# Reshaping a minibinder's interface with a DUF4440 protein

The target is a DUF4440 domain-containing protein from Spongiibacter. The site of interest combines an exposed strand-and-loop segment, a neighbouring helix and a stretch near the C-terminus.

Target sequence: METLLAERDIQQQLIRFARAMDARDWAAMAAILSDDAVADFGLGPVVGRDEVVASIRPYLEACGPSQHLLGNFLIEVRGDSAYSETYVADLHLSKDPASELSFRTLGNYSDRWVRRDGVWLLCSRHKDNRATVGSMDVFSR

Starting minibinder, 92 residues: SDDDEIEAALRVALKEMIKERYQKYAEHLGRENGQPDNTFDVDVELTKTDDGKLLDVDVIVVDTTTGDIYVYAFQVMVQQLPYAVWVWRENQ

Computed backbone of the complex, before any changes:
């Protein structure tokens, strides 16, 4: 079924984006975004593929290991457009391996997708930071 | 106090960053649609929790052209305020 394949492909793109963040693979991240993508991570909208990557990159390059675990996917496909809701549990550790500092969120991604040339691209992301725990000092070192 | 100065700096940093992001977003939409750029008013309210360990941050954005309202709500640990201000300033 075309819709089931689209849902699977969108879920794979969600996973690839989370893994790109954790791997610091900015090219892989950019490849998932549409060129006019808009993202709001809780501090207002950022417009443009490169601008979205630039809004994420400094935080993840400043901290040590991170892991963005996804779950509770809801995906609705309507032709070449789609909408998804995804829980994210992200964890960030300090670059200093002796540090016990961590920072994590219990978040939700509200995402819009478009299919272009057979590929589902993320064109809009709104992150709801439902709860945060820990220390932002992980992003300082 | 030092906490009052840091909270004032946080309020300014959030208002400026969020207003600029919405202005750029409106310019993007205006360029695509040929419409005049929208204007925005940003208010930030900070409220310490009763135990003093967390700061509730409430941001209200009003599109003064359309009347649309956007709300952001989150918490910051009070002991992390200086780093939070630094991180947000450095990511402008």
């Amino acid at each position: 079924m075309e819709t089931l394949l689209a849902e699977r492909d969108i879920q794979q793109q969600l996973i690839r984006f989370a893994r790109a963040m954790d791997a610091r693979d900015w090219a892989a991240m950019a490849a998932i975004l549409s060129d006019d993508a808009v993202a709001d991570f809780g501090l207002g909208p950022v417009v443009g593929r490169d601008e979205v990557v630039a809004s994420i990159r400094p935080y993840l390059e400043a901290c040590g290991p991170s892991q963005h675990l996804l779950g509770n996917f809801l995906i609705e496909v309507r032709g070449d457009s789609a909408y998804s809701e995804t829980y994210v549990a992200d964890l960030h550790l300090s670059k200093d391996p002796a540090s016990e500092l961590s920072f994590r969120t219990l978040g939700n991604y509200s995402d819009r997708w478009v299919r272009r040339d057979g590929v589902w691209l993320l064109c809009s992301r709104h992150k709801d930071n439902r709860a945060t725990v820990g220390s932002m000092d992980v992003f300082s070192r | 106090s030092d906490d009052d100065e840091i909270e004032a700096a946080l309020r300014v940093a959030l208002k400026e960053m969020i207003k600029e992001r919405y202005q750029k977003y409106a310019e993007h939409l205006g360029r695509e649609n040929g419409q005049p750029d929208n204007t925005f008013d940003v208010d930030v309210e900070l409220t310490k929790t009763d135990d003093g360990k967390l700061l509730d941050v409430d941001v209200i954005v009003v599109d003064t052209t359309t009347g649309d309202i956007y709300v952001y709500a989150f918490q910051v640990m009070v002991q992390q305020l200086p780093y939070a201000v630094w991180v947000w300033r450095e990511n402008q």

The binder's first helix lies along the target's segment from Val38 to Val47, and its third strand meets the loop around target Leu43. Its second helix reaches target Tyr59 and the C-terminal stretch. All structures and outcomes here are computed, and none rests on a binding measurement.

Each round makes one or two substitutions in the incumbent, meaning the best binder so far. They are carried forward only if the variant displaces it.

## The strand facing the target's Leu43 loop

Round 1 changes His28 to Asn and Tyr72 to Ser. The histidine rests against target Val47, while the tyrosine hydrogen-bonds to target Asp40 and lies over Gly42 and Gly44. The modelled interaction gets much weaker, and the variant has no reliable placement on the target. Serine is probably too short to stand in for tyrosine, though either substitution could be responsible.

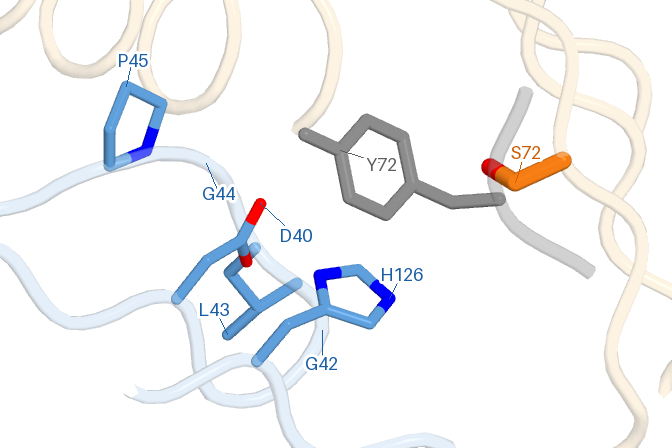
Binder Tyr72 to Ser, with the variant laid onto the earlier pose, shows the old side chain in gray, the new one in orange and target residues including Asp40, Gly42 and Gly44 in blue. These views use one predicted model apiece and draw its polar contacts as dashes; only those that persist from model to model count as bonds in the text.

Round 2 changes Ile18, which touches target Leu43, to Asp, and Tyr72, the partner of target Asp40, to Phe. The pair is predicted to be harmful, and again no dependable bound arrangement emerges. Phenylalanine lacks the hydrogen-bonding hydroxyl, and aspartate would put a charge beside a leucine. Both are plausible costs, but they cannot be separated here.

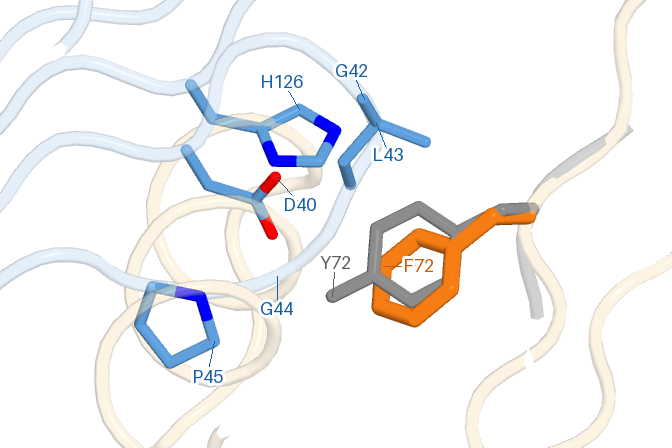
Binder Tyr72 to Phe is laid onto the earlier pose beside target Asp40, Gly42, Leu43 and Gly44.

## The second helix and the target's C-terminal stretch

Round 3 changes Glu32 to Lys and Asn91 to Tyr. The glutamate has no consistent contact, and the asparagine hydrogen-bonds to target Tyr59. The modelled interaction gets stronger, and both substitutions enter the incumbent.

Tyr91 now settles among target Pro58, Tyr59, Ala62 and Phe139 and hydrogen-bonds to the Phe139 backbone, whereas Lys32 only grazes target Asp36. Binder Ala84 and Val87 pick up target Met136, and Trp86 replaces Tyr83 against target Ser140. A ring bridging two parts of the target is an attractive explanation, although the lysine may contribute.

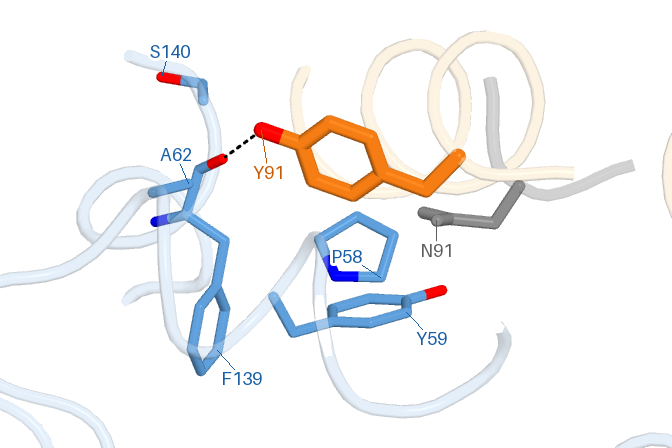
Binder Asn91 to Tyr is shown with target Pro58, Tyr59, Ala62 and Phe139.

Round 4 changes Trp86, which leans on target Ser140, to Ala, and the bridging Tyr91 back to Asn. The result is a weaker modelled interaction. Ala86 makes no lasting contact, and Asn91 keeps target Pro58 and Tyr59 but misses Ala62 and Phe139. Binder Tyr83 and Val87 also leave target Met136. Removing two large rings probably loosens this helix against the target.

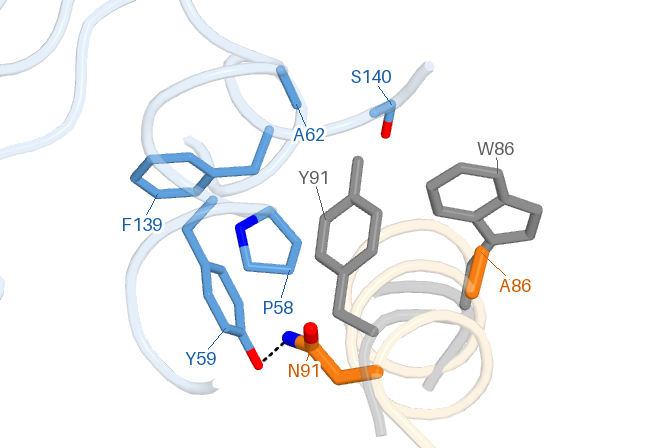
Binder Tyr91 to Asn and Trp86 to Ala appear with target Pro58, Tyr59, Phe139 and Ser140.

Round 5 changes only Gln80 to Glu. The glutamine sits against target Ser135 and hydrogen-bonds to it and to the backbone of target Met136. This substitution is predicted to be helpful and joins the incumbent. Glu80 makes the same contacts, so they do not explain the gain. A charged carboxylate may simply accept those hydrogen bonds better than a neutral amide.

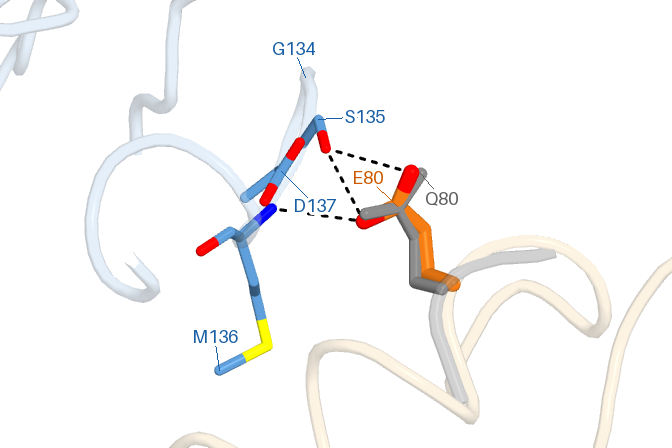
Binder Gln80 to Glu is shown beside target Gly134, Ser135, Met136 and Asp137.

Round 6 changes Asn38, a loop residue with no regular target partner, to Ser, and Tyr91, which touches target Pro58, Tyr59 and Phe139, to Gln. The modelled interaction weakens sharply. Ser38 stays out of the interface, while Gln91 trades the ring's contacts for a hydrogen bond to the backbone of target Ser55. Binder Tyr83 and Val87 again lose target Met136. Lost ring packing seems the likelier cause, though an effect on the loop remains possible.

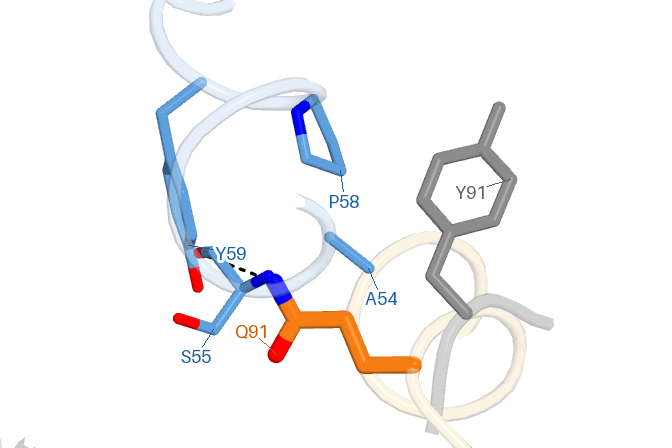
Binder Tyr91 to Gln is drawn near target Ser55, Pro58 and Tyr59, with the old binder laid onto the new pose.

Round 7 changes Glu80, hydrogen-bonded to target Ser135 and the Met136 backbone, to Ser. The predicted effect is harmful. Serine keeps the bond to Ser135 but loses the backbone bond, and binder Tyr83, Ala84 and Val87 all come away from Met136. Glutamine and glutamate both reach that backbone, which suggests that length helps hold this stretch of the target against the helix.

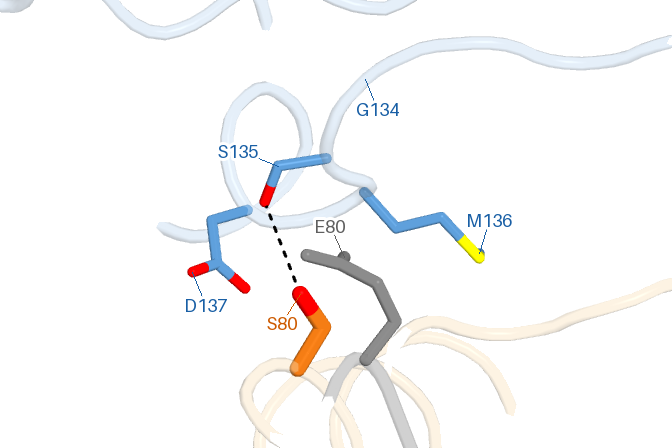
Binder Glu80 to Ser appears next to target Ser135 and Met136.

## The first helix along the target's strand and loop

Round 8 changes His28, which lies against target Val47, to Ile. The modelled interaction becomes far weaker. Ile28 still touches Val47, so the contacts offer no clear reason. A branched aliphatic side chain may fit less well than a flat, polar ring, even beside a hydrophobic neighbour.

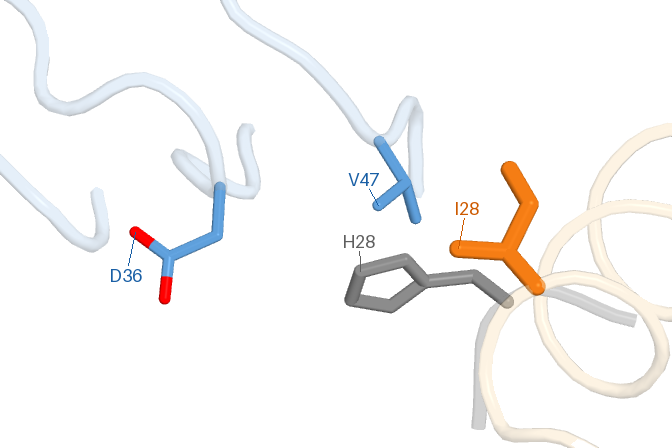
Binder His28 to Ile is shown with target Asp36 and Val47.

Round 9 changes Arg21 to Ala. The arginine runs along target Leu43, Gly44, Pro45 and Val46 and hydrogen-bonds to the Leu43 backbone. The substitution is predicted to be very harmful. Alanine retains only Gly44 and Pro45, and binder Met17 loses Leu43 as well. Arginine probably secures this loop in two ways, with its long stem supplying packing and its tip engaging an exposed backbone carbonyl.

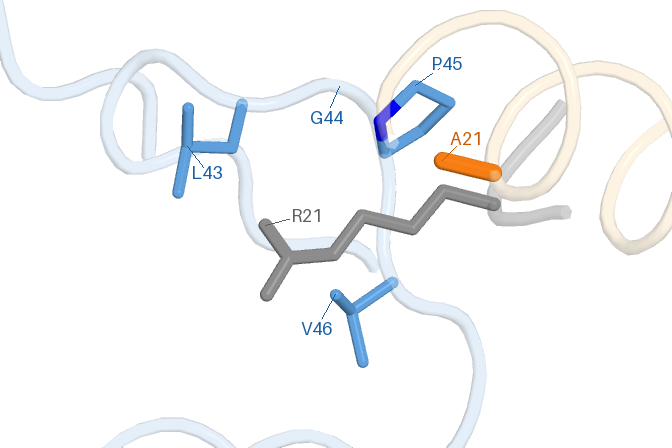
Binder Arg21 to Ala faces target Leu43, Gly44, Pro45 and Val46.

## The contact faces of both helices

Round 10 changes Tyr22, which rests on target Pro45, to Arg, and Tyr91, set among target Pro58, Tyr59 and Phe139, to Met. A much weaker modelled interaction follows. Arg22 still meets Pro45, but Met91 touches only Tyr59 and makes no backbone hydrogen bond. Aromatic rings often stack well on proline, and both substitutions remove such a ring, so the cost may be shared.

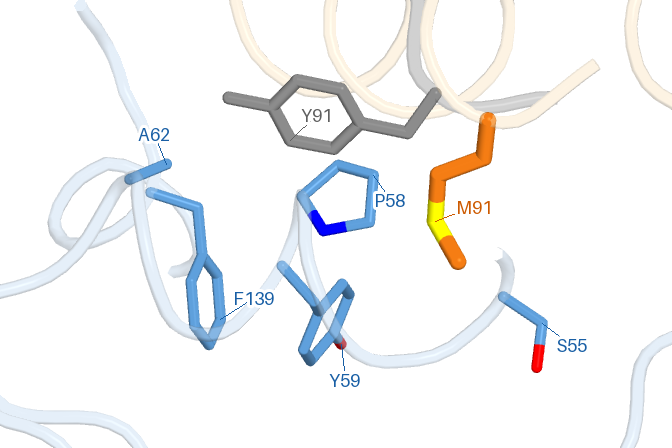
Binder Tyr91 to Met is drawn with target Pro58, Tyr59, Ala62 and Phe139.

Round 11 changes Ala84 to Arg and Trp88 to Pro. Both original residues touch target Met136, and the tryptophan also reaches target Leu43. Together the substitutions are predicted to be strongly harmful. The binder shifts, Arg84 merely brushes Met136 and Pro88 has no stable contact. Binder Tyr83 and Trp86 lose their hold on the C-terminal stretch. Proline may distort the helix, and arginine may be too bulky for the space alanine occupies.

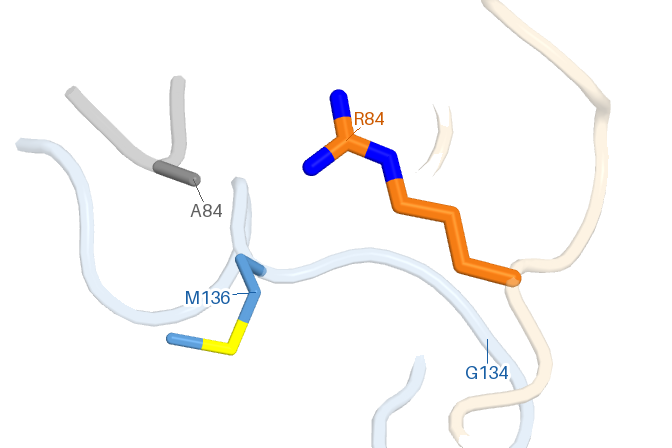
Binder Ala84 to Arg is shown near target Gly134 and Met136, with the old binder laid onto the new pose.

Round 12 changes Tyr83, which contacts target Met136 and Asp137, to Met, and Trp86, which contacts target Ser140, to Phe. The pair is predicted to be harmless but brings no clear gain, so the incumbent stays. Met83 keeps the tyrosine's partners and adds Ser140, Phe86 keeps Ser140, and binder Ala84 loses Met136. These positions appear to accept other sizeable, largely nonpolar side chains.

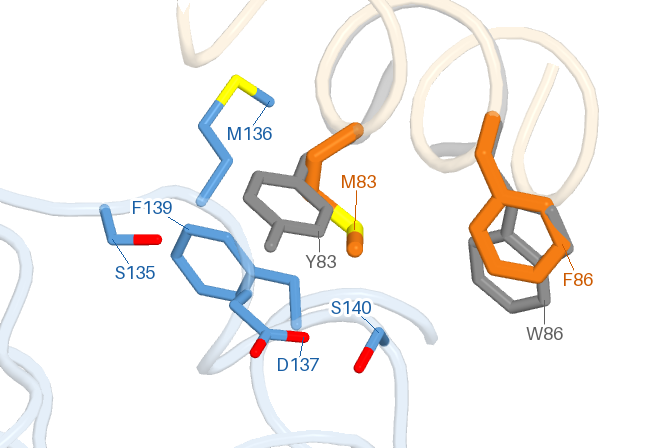
Binder Tyr83 to Met and Trp86 to Phe appear beside target Met136, Asp137 and Ser140.

Round 13 changes Val87 to Ile and Tyr91 to Ser. The valine nestles among target Tyr59, Met136, Phe139 and Ser140, and the tyrosine spans target Pro58, Tyr59 and Phe139. The modelled interaction gets far weaker. Ile87 keeps only Tyr59, and Ser91 drops out of the interface. Binder Tyr83, Ala84 and Trp88 also lose contacts. Serine probably cannot fill the ring's space, while isoleucine's extra bulk may nudge the helix outward.

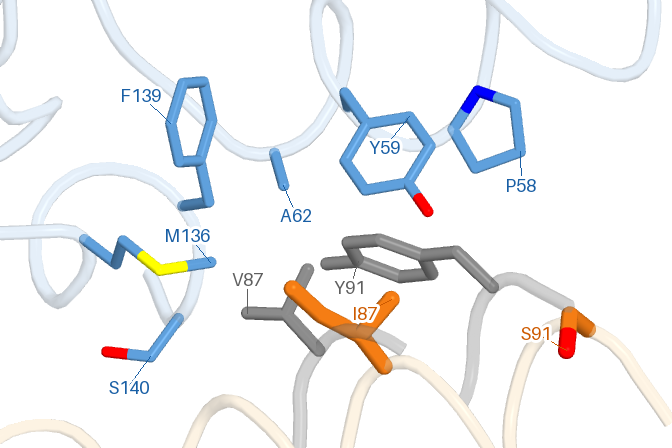
Binder Val87 to Ile and Tyr91 to Ser are shown with target Pro58, Tyr59, Met136 and Phe139.

Round 14 changes Ile18, next to target Leu43, to Asp, and Tyr25, which covers target Val38, Pro45 and Val47, to Met. This combination is predicted to be very harmful, and its position on the target is uncertain. Both variants containing Asp18 lack a trustworthy placement, hinting that a charge is unwelcome there, but neither tests it alone. Losing the broad ring of Tyr25 may also matter.

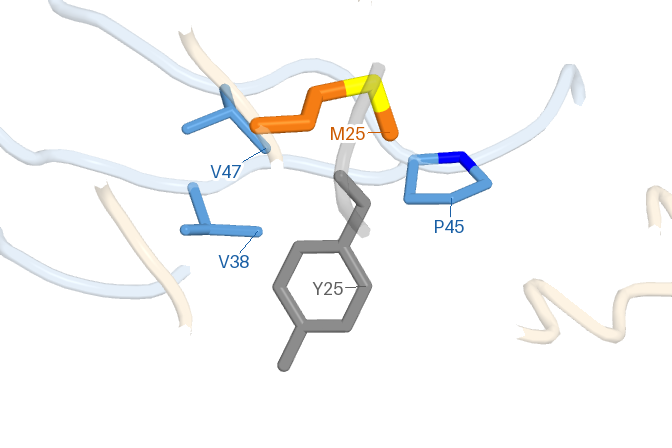
Binder Tyr25 to Met is drawn with target Val38, Pro45 and Val47.

Round 15 changes Tyr25, on that same nonpolar patch, to Asn, and Val87, between target Tyr59 and the C-terminal stretch, to Ile. The modelled interaction weakens greatly. Asn25 reaches only target Val47, and Ile87 again keeps only Tyr59. Reduced packing on both helices is the likely reason, with each substitution's share unknown.

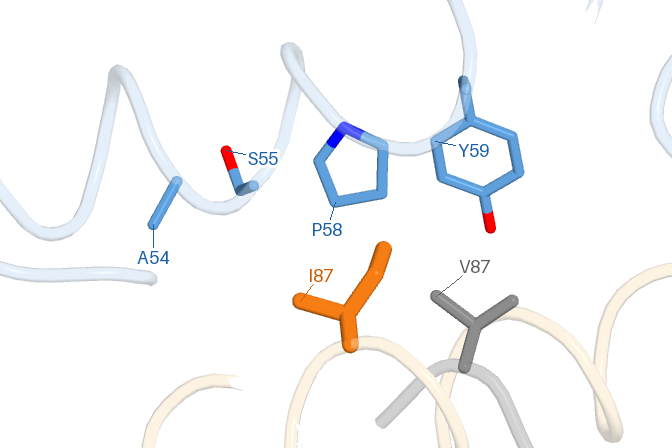
Binder Val87 to Ile appears near target Ser55, Pro58 and Tyr59, with the old binder laid onto the new pose.

## The ends of the second helix and the adjoining strand

Round 16 changes only Tyr91 to Arg, replacing the ring that meets target Pro58, Tyr59 and Phe139. The substitution is predicted to be harmful. Arg91 lies against target Pro58, Tyr59 and Ala62 and preserves the hydrogen bond to the Phe139 backbone, but no longer packs against that residue. Reach and hydrogen bonding thus seem to replace only part of what the aromatic ring supplies.

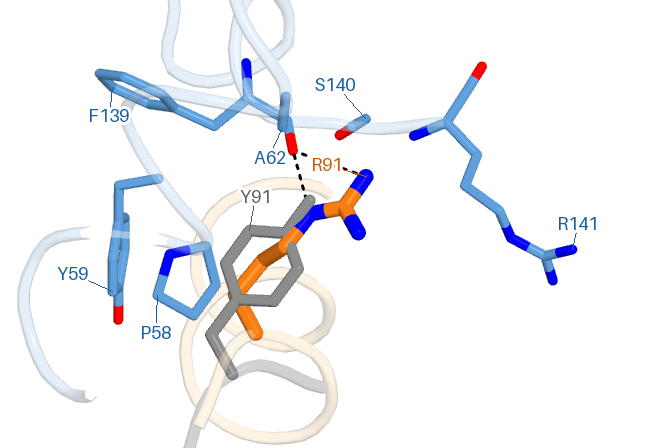
Binder Tyr91 to Arg is shown among target Pro58, Tyr59, Ala62 and Phe139.

Round 17 changes Val71 to Glu in the third strand and Gln79 to Glu in the second helix. Neither original residue has a persistent target contact. The modelled interaction gets much stronger, and this variant becomes the incumbent.

The binder settles into a different position. Glu79 touches target Met136, while Glu71 remains without a partner. Binder Tyr22 gains target Gly44, and binder His28 gains target Asp36 and Val38. Meanwhile binder Ile18 leaves target Leu43, and binder Tyr72 gives up target Asp40, hydrogen bond included. The benefit may come from this repositioning, but the contacts do not reveal how the glutamates cause it or which matters more.

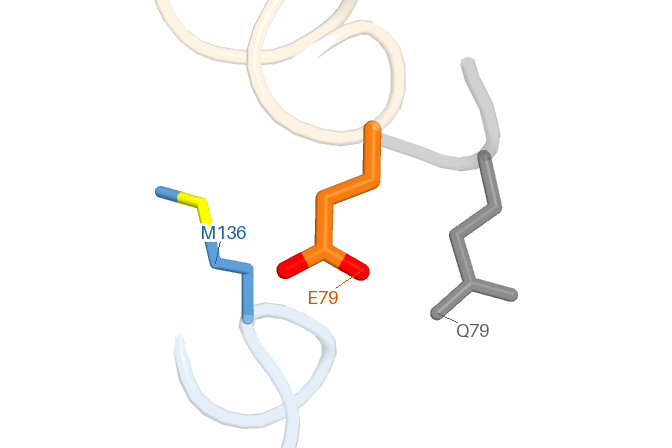
Binder Gln79 to Glu is drawn beside target Met136, with the old binder laid onto the new pose.

## The whole interface

The round 17 variant is the best design overall, with a confidently modelled interface and a predicted interaction far stronger than at the start. It carries Glu32 to Lys, Val71 to Glu, Gln79 to Glu, Gln80 to Glu and Asn91 to Tyr.

Final sequence: SDDDEIEAALRVALKEMIKERYQKYAEHLGRKNGQPDNTFDVDVELTKTDDGKLLDVDVIVVDTTTGDIYEYAFQVMVEELPYAVWVWREYQ

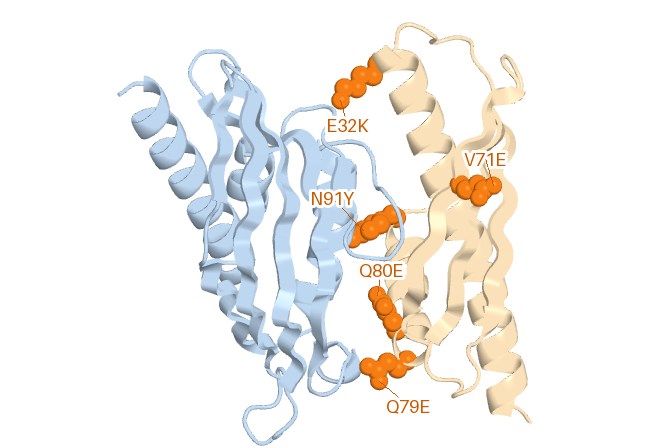
The final complex shows the target in pale blue and the binder in pale orange, with side chains that differ from the start as orange spheres.

On the binder's first helix, the predictions favor Arg21 for its hydrogen bond to the target's Leu43 backbone, and histidine over isoleucine at position 28. Single substitutions support both. Paired substitutions suggest keeping the rings of Tyr22 and Tyr25 over target Pro45. Target Leu43 ends up in largely nonpolar company, provided by binder Met17, Phe74, Val76 and Ala84.

On the second helix, they favor glutamate at position 80, tyrosine at 91 and, less certainly, a compact valine at 87. The exact contacts depend on the pose. In the final complex, Glu80 lies against target Leu43 and Met136, Tyr91 touches only target Pro58, and Val87 meets target Pro58 and Tyr59. Binder Glu90 forms a salt bridge with target Arg141. Binder Tyr83 now hydrogen-bonds along the C-terminal stretch, so the earlier tolerance at positions 83 and 86 may not carry over.

Overall, the predictions favor covering the target's exposed leucine, methionine and prolines, offering hydrogen bonds to its accessible backbone, and keeping binder Glu71 and Glu79 as a pair. They argue against short side chains at binder positions 21 and 80 and against removing the ring at 91. With less certainty, they also discourage aspartate at 18, and arginine at 84 combined with proline at 88.